Client: The target is a bacterial group 1 truncated hemoglobin: MQPAQIPSLYDRLGGVYSIATVVDNLVDRVMGDPRLNANPLVDEAHHRVPPAGFKYLVTEMVCWASGGPQKYTGKSMADSHAHLKITSKEWEAFLDDLQQTLDHFAVPTQEQAELKAIVNSTRSDIVTDPELGAGTSSTAASNPSWAGSNRI

The starting nanobody is: EVQLVESGGGLVQPGGSLRLSCAASGFLTISDNFIGWVRRAPGKGEELVARILALPGRTSYADSVKGRFTISADISKNTAYLQMNSLRVEDTAVYYCAKVPFDAEVGENGSVYWGQGTLVTVSS

Predicted structure:
């Protein structure tokens, strides 16, 4: 048996320059999306936050998560989004913007799936929609000394 | 419902090896959730020793275990694994599998779900 060495997602996407180009398109879609801007907290943030800084941080995030050497230097996903009261409906609008960007650049199917997984890994820190039963109920850990963040 | 089940703990001599398993079930899929291993040792706090996002395979390790532990995943079985090599007495702990936030740092605790844990004892 031979070990297969597959290039990282970062390398397959073409590195930081290519990722930044994809992020540029994504952020422009997101900041201009009326489905997202219907949330007045999001709308206020979109008018206040410089797009270049937002694009820089998202580029760092994607580069790091895809296997690149960059480090994400922004606030945690929870700290940067808790004040926005993001709903599941808004999350789905964001995912639709992501899909349109990926299709625009003809990103191959495998790489699209990997990018969606990265984005979805942040959902639980971002979405705060209590009207949809925000989490699934589960048995709490039996060992309470370190289960302080287990709210289910 | 319980979403994560650990197994594979036991007694092992220093320098030995052990493989832990974390089977995820229900609505929790390892392909788009970071899964991590948290350990609690006697006299110490909790430590996130490793985590993985199975798709695309992004991993992180605490300095205390780098080079000795390897986290991996089998998406088809919805299961993550922690291969522990070159075990030391200080690795003795109860090991818990957990869903961890995207931006959790190894060496910290802050995970959302905890299993029942599996005991690893490293002793002569």
């Amino acid at each position: 048996m031979q070990p297969a060495q597959i290039p990282s997602l970062y390398d397959r996407l073409g590195g930081v320059y290519s990722i930044a180009t994809v992020v540029d398109n994504l952020v422009d879609r997101v900041m201009g999306d009326p489905r997202l801007n219907a949330n007045p907290l999001v709308d206020e943030a979109h008018h206040r936050v410089p797009p270049a800084g937002f694009k820089y941080l998202v580029t760092e995030m994607v580069c790091w998560a895809s296997g690149g050497p960059q480090k994400y230097t922004g606030k945690s996903m929870a700290d940067s989004h808790a004040h926005l009261k993001i709903t599941s409906k808004e999350w789905e609008a964001f995912l639709d913007d992501l899909q349109q960007t990926l299709d625009h650049f003809a990103v191959p199917t495998q790489e699209q799936a990997e990018l969606k997984a990265i984005v979805n890994s942040t959902r639980s820190d971002i979405v705060t929609d209590p009207e949809l039963g925000a989490g699934t109920s589960s048995t709490a850990a039996s060992n309470p000394s370190w289960a302080g963040s287990n709210r289910i | 419902e319980v979403q994560l089940v650990e197994s594979g703990g036991g007694l092992v001599q220093p320098g030995g090896s052990l493989r832990l398993s974390c089977a995820a079930s229900g609505f929790l899929t390892i392909s788009d959730n970071f899964i991590g291993w948290v350990r609690r040792a006697p006299g110490k706090g909790e430590e996130l020793v490793a985590r993985i996002l199975a798709l695309p395979g992004r991993t992180s390790y605490a300095d205390s275990v780098k080079g000795r532990f390897t986290i991996s995943a089998d998406i088809s079985k919805n299961t993550a694994y922690l291969q522990m090599n070159s075990l030391r007495v200080e690795d003795t702990a109860v090991y818990y599998c957990a869903k961890v936030p995207f931006d959790a740092e190894v060496g910290e605790n802050g995970s959302v779900y905890w299993g029942q844990g599996t005991l690893v004892t490293v002793s002569s």

Consultant: Every structure and outcome here comes from a computed prediction of the interface, not from measurement.

Client: Numbering sequentially along each chain, what happens with binder aspartate 103 to glycine plus serine 111 to threonine?

Consultant: The variant ranks lower than the start, which remains the incumbent. In CDR3, Asp103 rests against target Ser76 and hydrogen-bonds to the Met77 backbone, while binder Ser111 has no steady partner. Glycine would forfeit that side-chain bond, but the variant cannot be placed reliably, and the pair alone doesn't separate the changes.

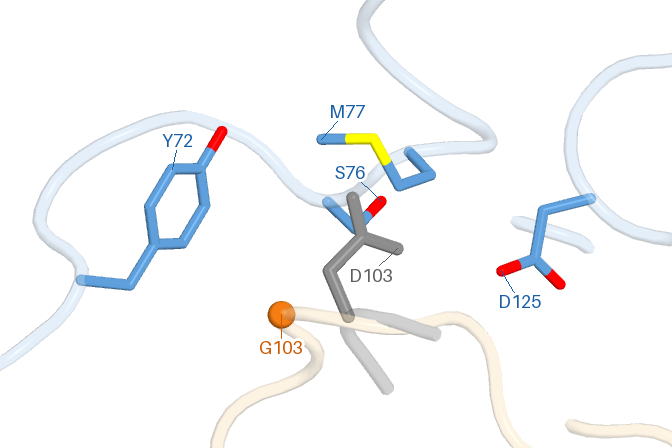
Aspartate 103 to glycine near target Ser76, Met77 and Asp125, with the old side chain gray, the new residue orange and the target blue. Dashes in these pictures mark polar contacts in a single prediction; some don't hold up in repeat predictions, and the text doesn't count them.

Client: What about phenylalanine 34 to tyrosine with proline 56 to serine?

Consultant: That is predicted to be strongly deleterious. Phe34 in CDR1 lies against target Trp64 and Ser121, and Pro56 in CDR2 against target Leu9, Glu114 and Ile118. Both changes add a hydroxyl beside hydrophobic residues, which may be costly, though no dependable binding geometry emerges to show it.

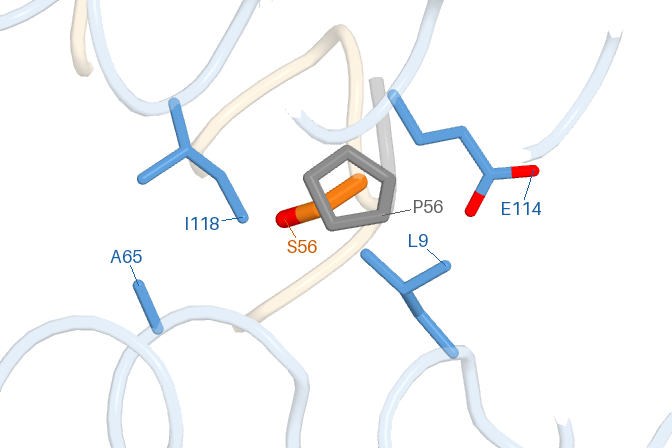
Proline 56 to serine, laid onto the earlier pose, with target Leu9, Ala65, Glu114 and Ile118.

Client: And phenylalanine 34 to tryptophan?

Consultant: It is predicted to be neutral, so the incumbent stays. Tryptophan keeps the contact with target Trp64, and its ring NH can account for a new hydrogen bond to Ser121. The binder shifts and its Phe102 reaches target Met77, without a net gain.

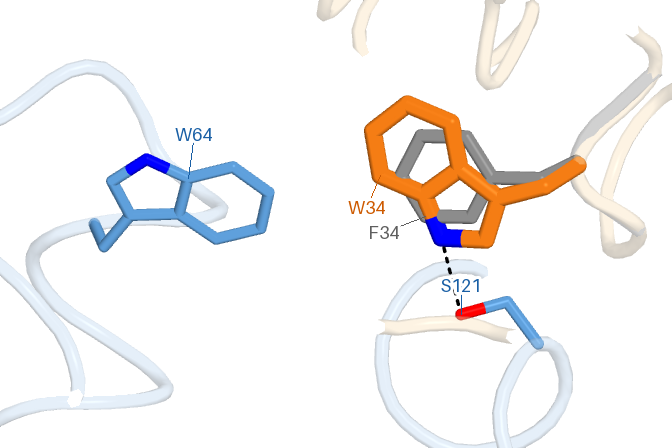
Phenylalanine 34 to tryptophan beside target Trp64 and Ser121, with the old binder laid onto the new pose.

Client: How does leucine 55 to isoleucine fare?

Consultant: It scores far below the incumbent. Leu55 in CDR2 lies along a target helix at Ala113, Glu114 and Ala117, whereas the variant has no convincing placement. Isoleucine is similarly hydrophobic but branches closer to the backbone, so shape probably matters here.

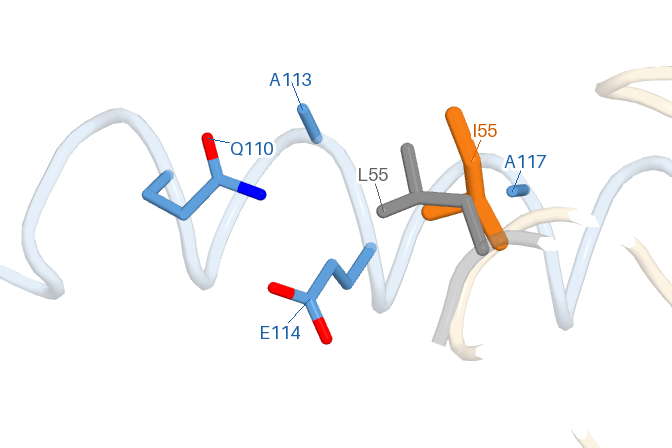
Leucine 55 to isoleucine near target Gln110, Ala113, Glu114 and Ala117.

Client: What does serine 111 to leucine do?

Consultant: It is predicted to improve binding, and this variant becomes the incumbent. The binder settles differently, but neither residue touches the target consistently, so the contacts don't explain the gain.

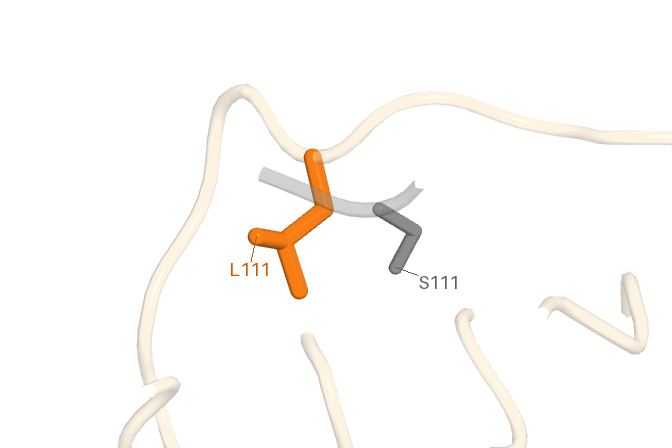
Serine 111 to leucine, with the old binder laid onto the new pose.

Client: With Leu111 in place, what about leucine 28 to glycine?

Consultant: This is expected to be a much weaker binder. Leu28 has no stable target contact, yet the variant's docking becomes uncertain. Removing a large side chain and freeing the backbone may disturb the shape of CDR1.

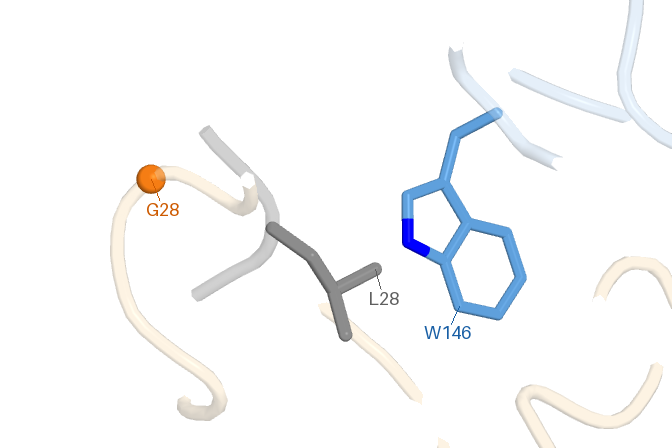
Leucine 28 to glycine, laid onto the earlier pose, with target Trp146.

Client: And aspartate 32 to asparagine together with phenylalanine 34 to leucine?

Consultant: The pair ranks far lower. In CDR1, Asp32 sits against target Ala117 and Asn120 and shares a backbone hydrogen bond with Ser121, while binder Phe34 meets target Trp64 and Ser121. The variant yields no trustworthy complex. The lost charge, the lost aromatic ring or both could be responsible.

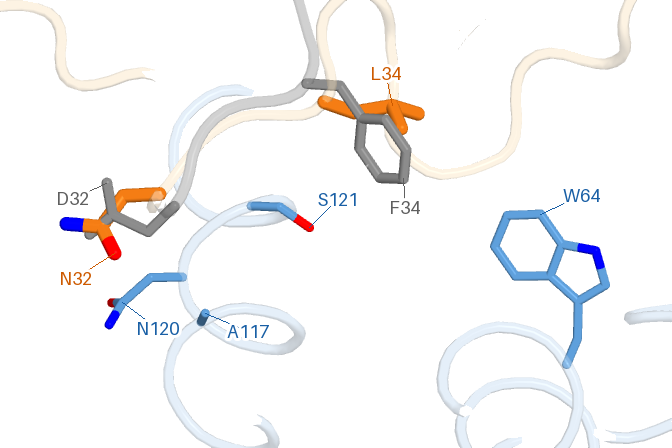
Aspartate 32 to asparagine and phenylalanine 34 to leucine, with target Trp64, Ala117, Asn120 and Ser121.

Client: What about aspartate 103 to glycine by itself?

Consultant: It is predicted to impair binding. Glycine loses the hydrogen bond to target Met77 and only grazes Tyr72 and Ser76. The binder moves, gaining contacts that include a salt bridge from its Lys99 to target Asp125, but CDR1 loses packing against target Ala117, Asn120 and Ser121. Asp103's anchoring apparently outweighs any repulsion from the nearby Asp125.

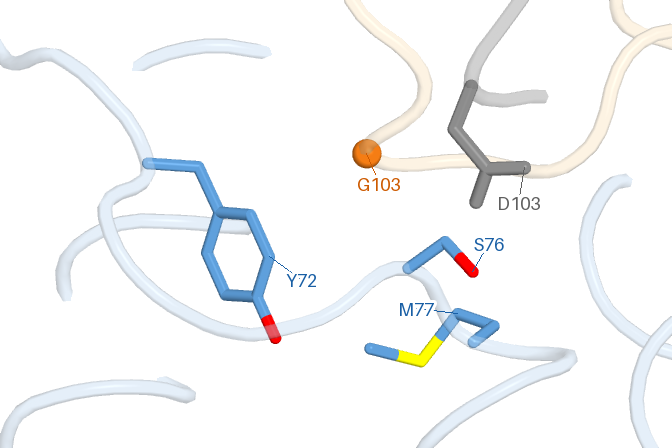
Aspartate 103 to glycine beside target Tyr72, Ser76 and Met77.

Client: How about proline 56 to leucine?

Consultant: The change is predicted to be highly deleterious. Pro56 touches target Ile118 in the incumbent, and with leucine no clear binding mode appears. Hydrophobicity seems insufficient: leucine may be too long, or may let the loop change shape.

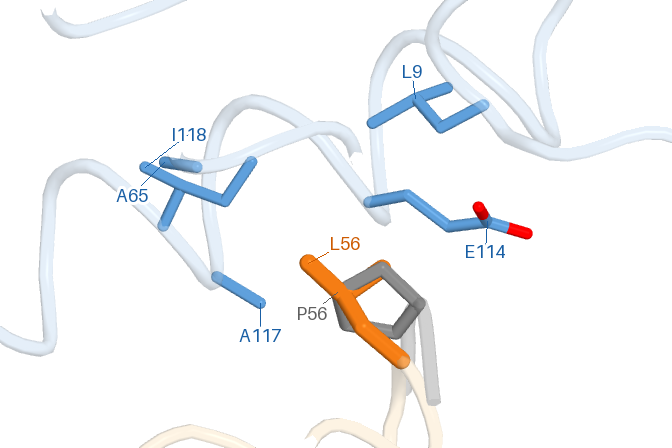
Proline 56 to leucine among target Leu9, Ala65, Glu114, Ala117 and Ile118.

Client: And leucine 53 to threonine?

Consultant: It ranks much lower. Leu53 in CDR2 covers target Ile118 and Ser121. Shorter, more polar threonine probably covers that helix surface poorly, although the variant's position is too uncertain to tell.

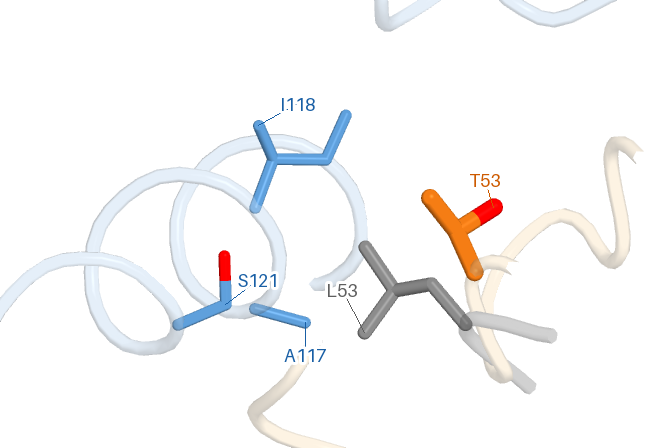
Leucine 53 to threonine near target Ala117, Ile118 and Ser121.

Client: What comes of alanine 104 to proline?

Consultant: It is predicted to be beneficial and is carried forward. Ala104 has no steady contact, whereas the Pro104 backbone hydrogen-bonds to target Trp146. As the binder shifts, its framework joins in: Val38 meets target Trp146, and Leu48 touches target Ile152 and bonds through its backbone to Asn150. Proline may stiffen CDR3 in a shape that accommodates the target's tail.

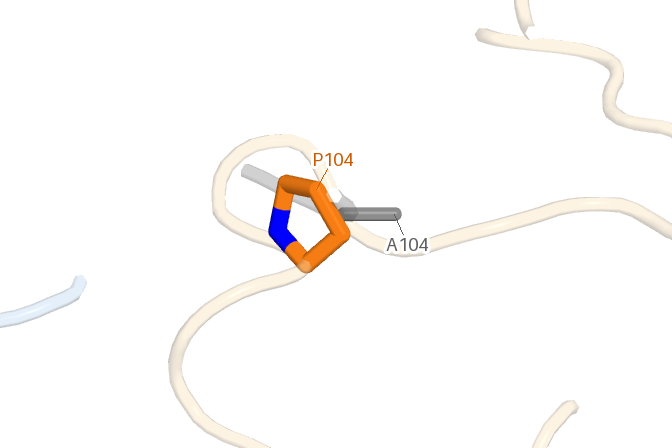
Alanine 104 to proline in the binder.

Client: What about proline 56 to valine with asparagine 109 to glycine?

Consultant: This variant scores above the incumbent and replaces it. Val56 keeps target Glu114 and Ile118 but gives up Leu9. In CDR3, Asn109 only brushes target Ala78 and Trp146, while Gly109 forms a backbone-to-backbone hydrogen bond with Trp146, perhaps helped by glycine's flexibility. Binder Lys99 gains a bond to the target's Ser121 backbone, and binder Arg51 leaves target Ile152. Neither change can be credited alone.

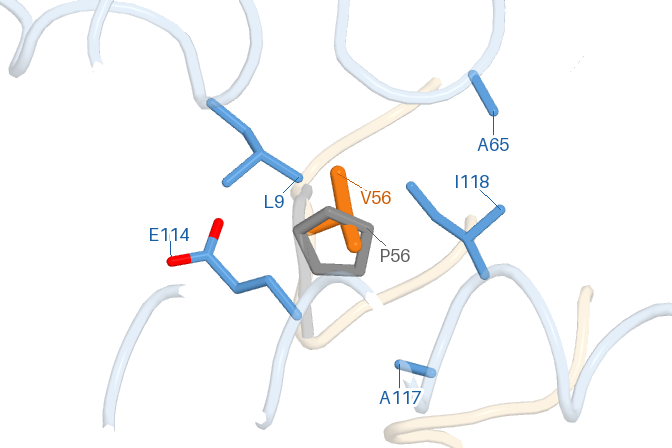
Proline 56 to valine among target Leu9, Ala65, Glu114, Ala117 and Ile118.

Client: And isoleucine 30 to valine?

Consultant: It ranks about level and is not kept. Neither side chain at this CDR1 position engages the target steadily, so one carbon fewer plausibly matters little.

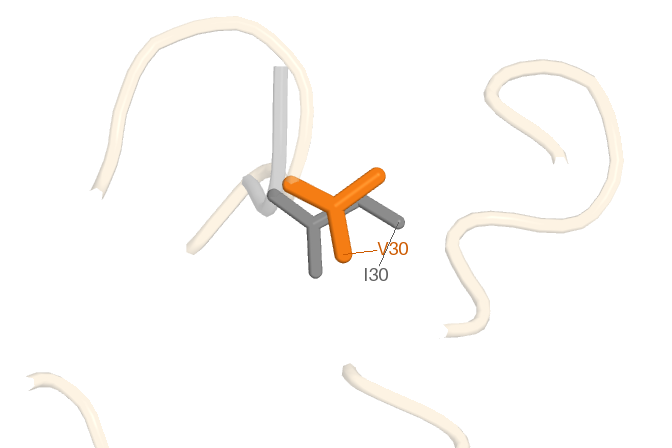
Isoleucine 30 to valine in the binder.

Client: How do leucine 55 to arginine and glutamate 108 to tryptophan fare together?

Consultant: The variant is expected to be a weaker binder. Arg55 still lies against target Ala113, Glu114 and Ala117. In CDR3, Glu108 only skims the target's tail, whereas Trp108 rests on target Ala147 and Gly148 and hydrogen-bonds to Asn150. Binder Leu48, however, loses target Trp146. Arginine may suit the alanines poorly, or tryptophan may disturb the tail, but the contacts don't settle it.

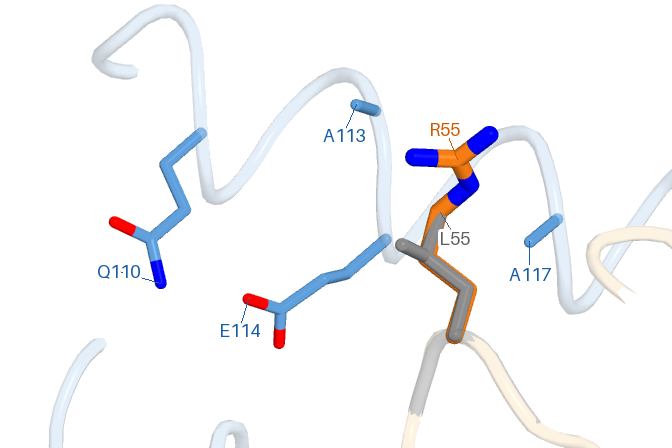
Leucine 55 to arginine near target Gln110, Ala113, Glu114 and Ala117.

Client: What does serine 31 to alanine do?

Consultant: Predicted binding is essentially unchanged, and the incumbent stands. Either CDR1 residue only grazes target Ala117. Binder Asp103 is no longer close to the like charge of target Asp125, with no evident benefit.

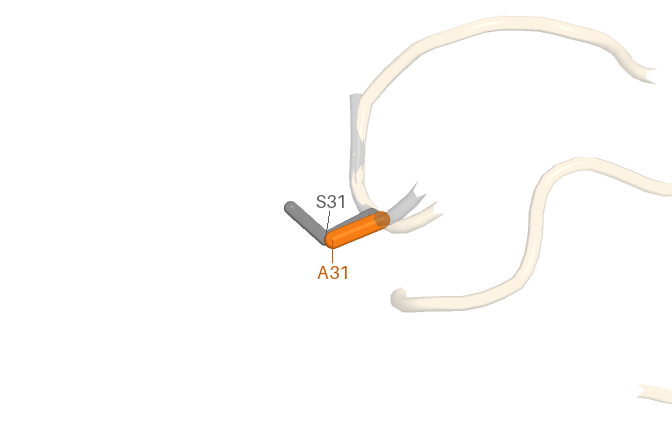
Serine 31 to alanine in the binder.

Client: And threonine 29 to serine with phenylalanine 34 to tryptophan?

Consultant: The pair ranks higher, and both changes are kept. Position 29 in CDR1 has no steady contact either way. Trp34 retains target Trp64 and adds a hydrogen bond to Ser121, while binder Lys99 loses its bond to that serine's backbone. Since tryptophan alone is neutral in the starting design, the gain may depend on Ser29 or on the intervening changes.

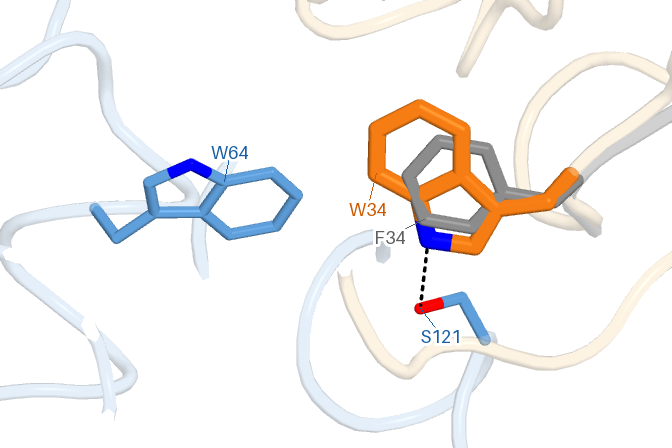
Phenylalanine 34 to tryptophan beside target Trp64 and Ser121.

Client: Which design is best overall?

Consultant: This incumbent, carrying Ser29, Trp34, Val56, Pro104, Gly109 and Leu111. It ranks far higher than the start, with a confidently predicted interface: EVQLVESGGGLVQPGGSLRLSCAASGFLSISDNWIGWVRRAPGKGEELVARILALVGRTSYADSVKGRFTISADISKNTAYLQMNSLRVEDTAVYYCAKVPFDPEVGEGGLVYWGQGTLVTVSS

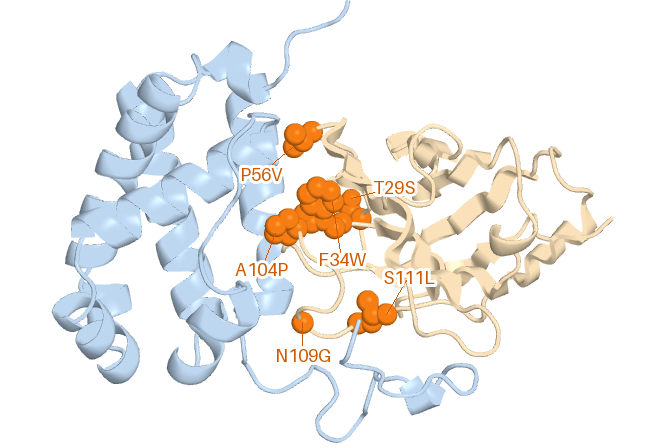
The final complex, with the target pale blue, the binder pale orange and side chains that differ from the start as orange spheres.

Client: So what does this target want from a binder?

Consultant: The predictions favor aromatic rings around target Trp64: tryptophan or phenylalanine at binder position 34, and Phe102, which is never varied but also contacts target Met61, Ala65, Met77 and Thr122. Along the target helix from Ala113 to Ser121, they favor closely fitting hydrophobic side chains, with leucines at binder positions 53 and 55 and compact valine or proline at 56.

Polar anchors flank this core. Binder Asp103 is preferred over glycine, probably for its bond to target Met77. Binder Asp32, Arg58 and Lys99 hydrogen-bond to target Ser121, Trp64 and Ser124, respectively, though none is tested alone. In CDR3, the favored combination is Pro104, Gly109 and Leu111, with target Trp146 lying against binder Leu111 and framework Val38, Tyr96 and Trp114.

The predictions argue against glycine at binder positions 28 or 103, threonine at 53, isoleucine at 55 and leucine at 56. They also disfavor Tyr34 with Ser56, Asn32 with Leu34, and Arg55 with Trp108, though only as pairs. Side-chain fit and loop shape appear to matter more than simply adding contacts.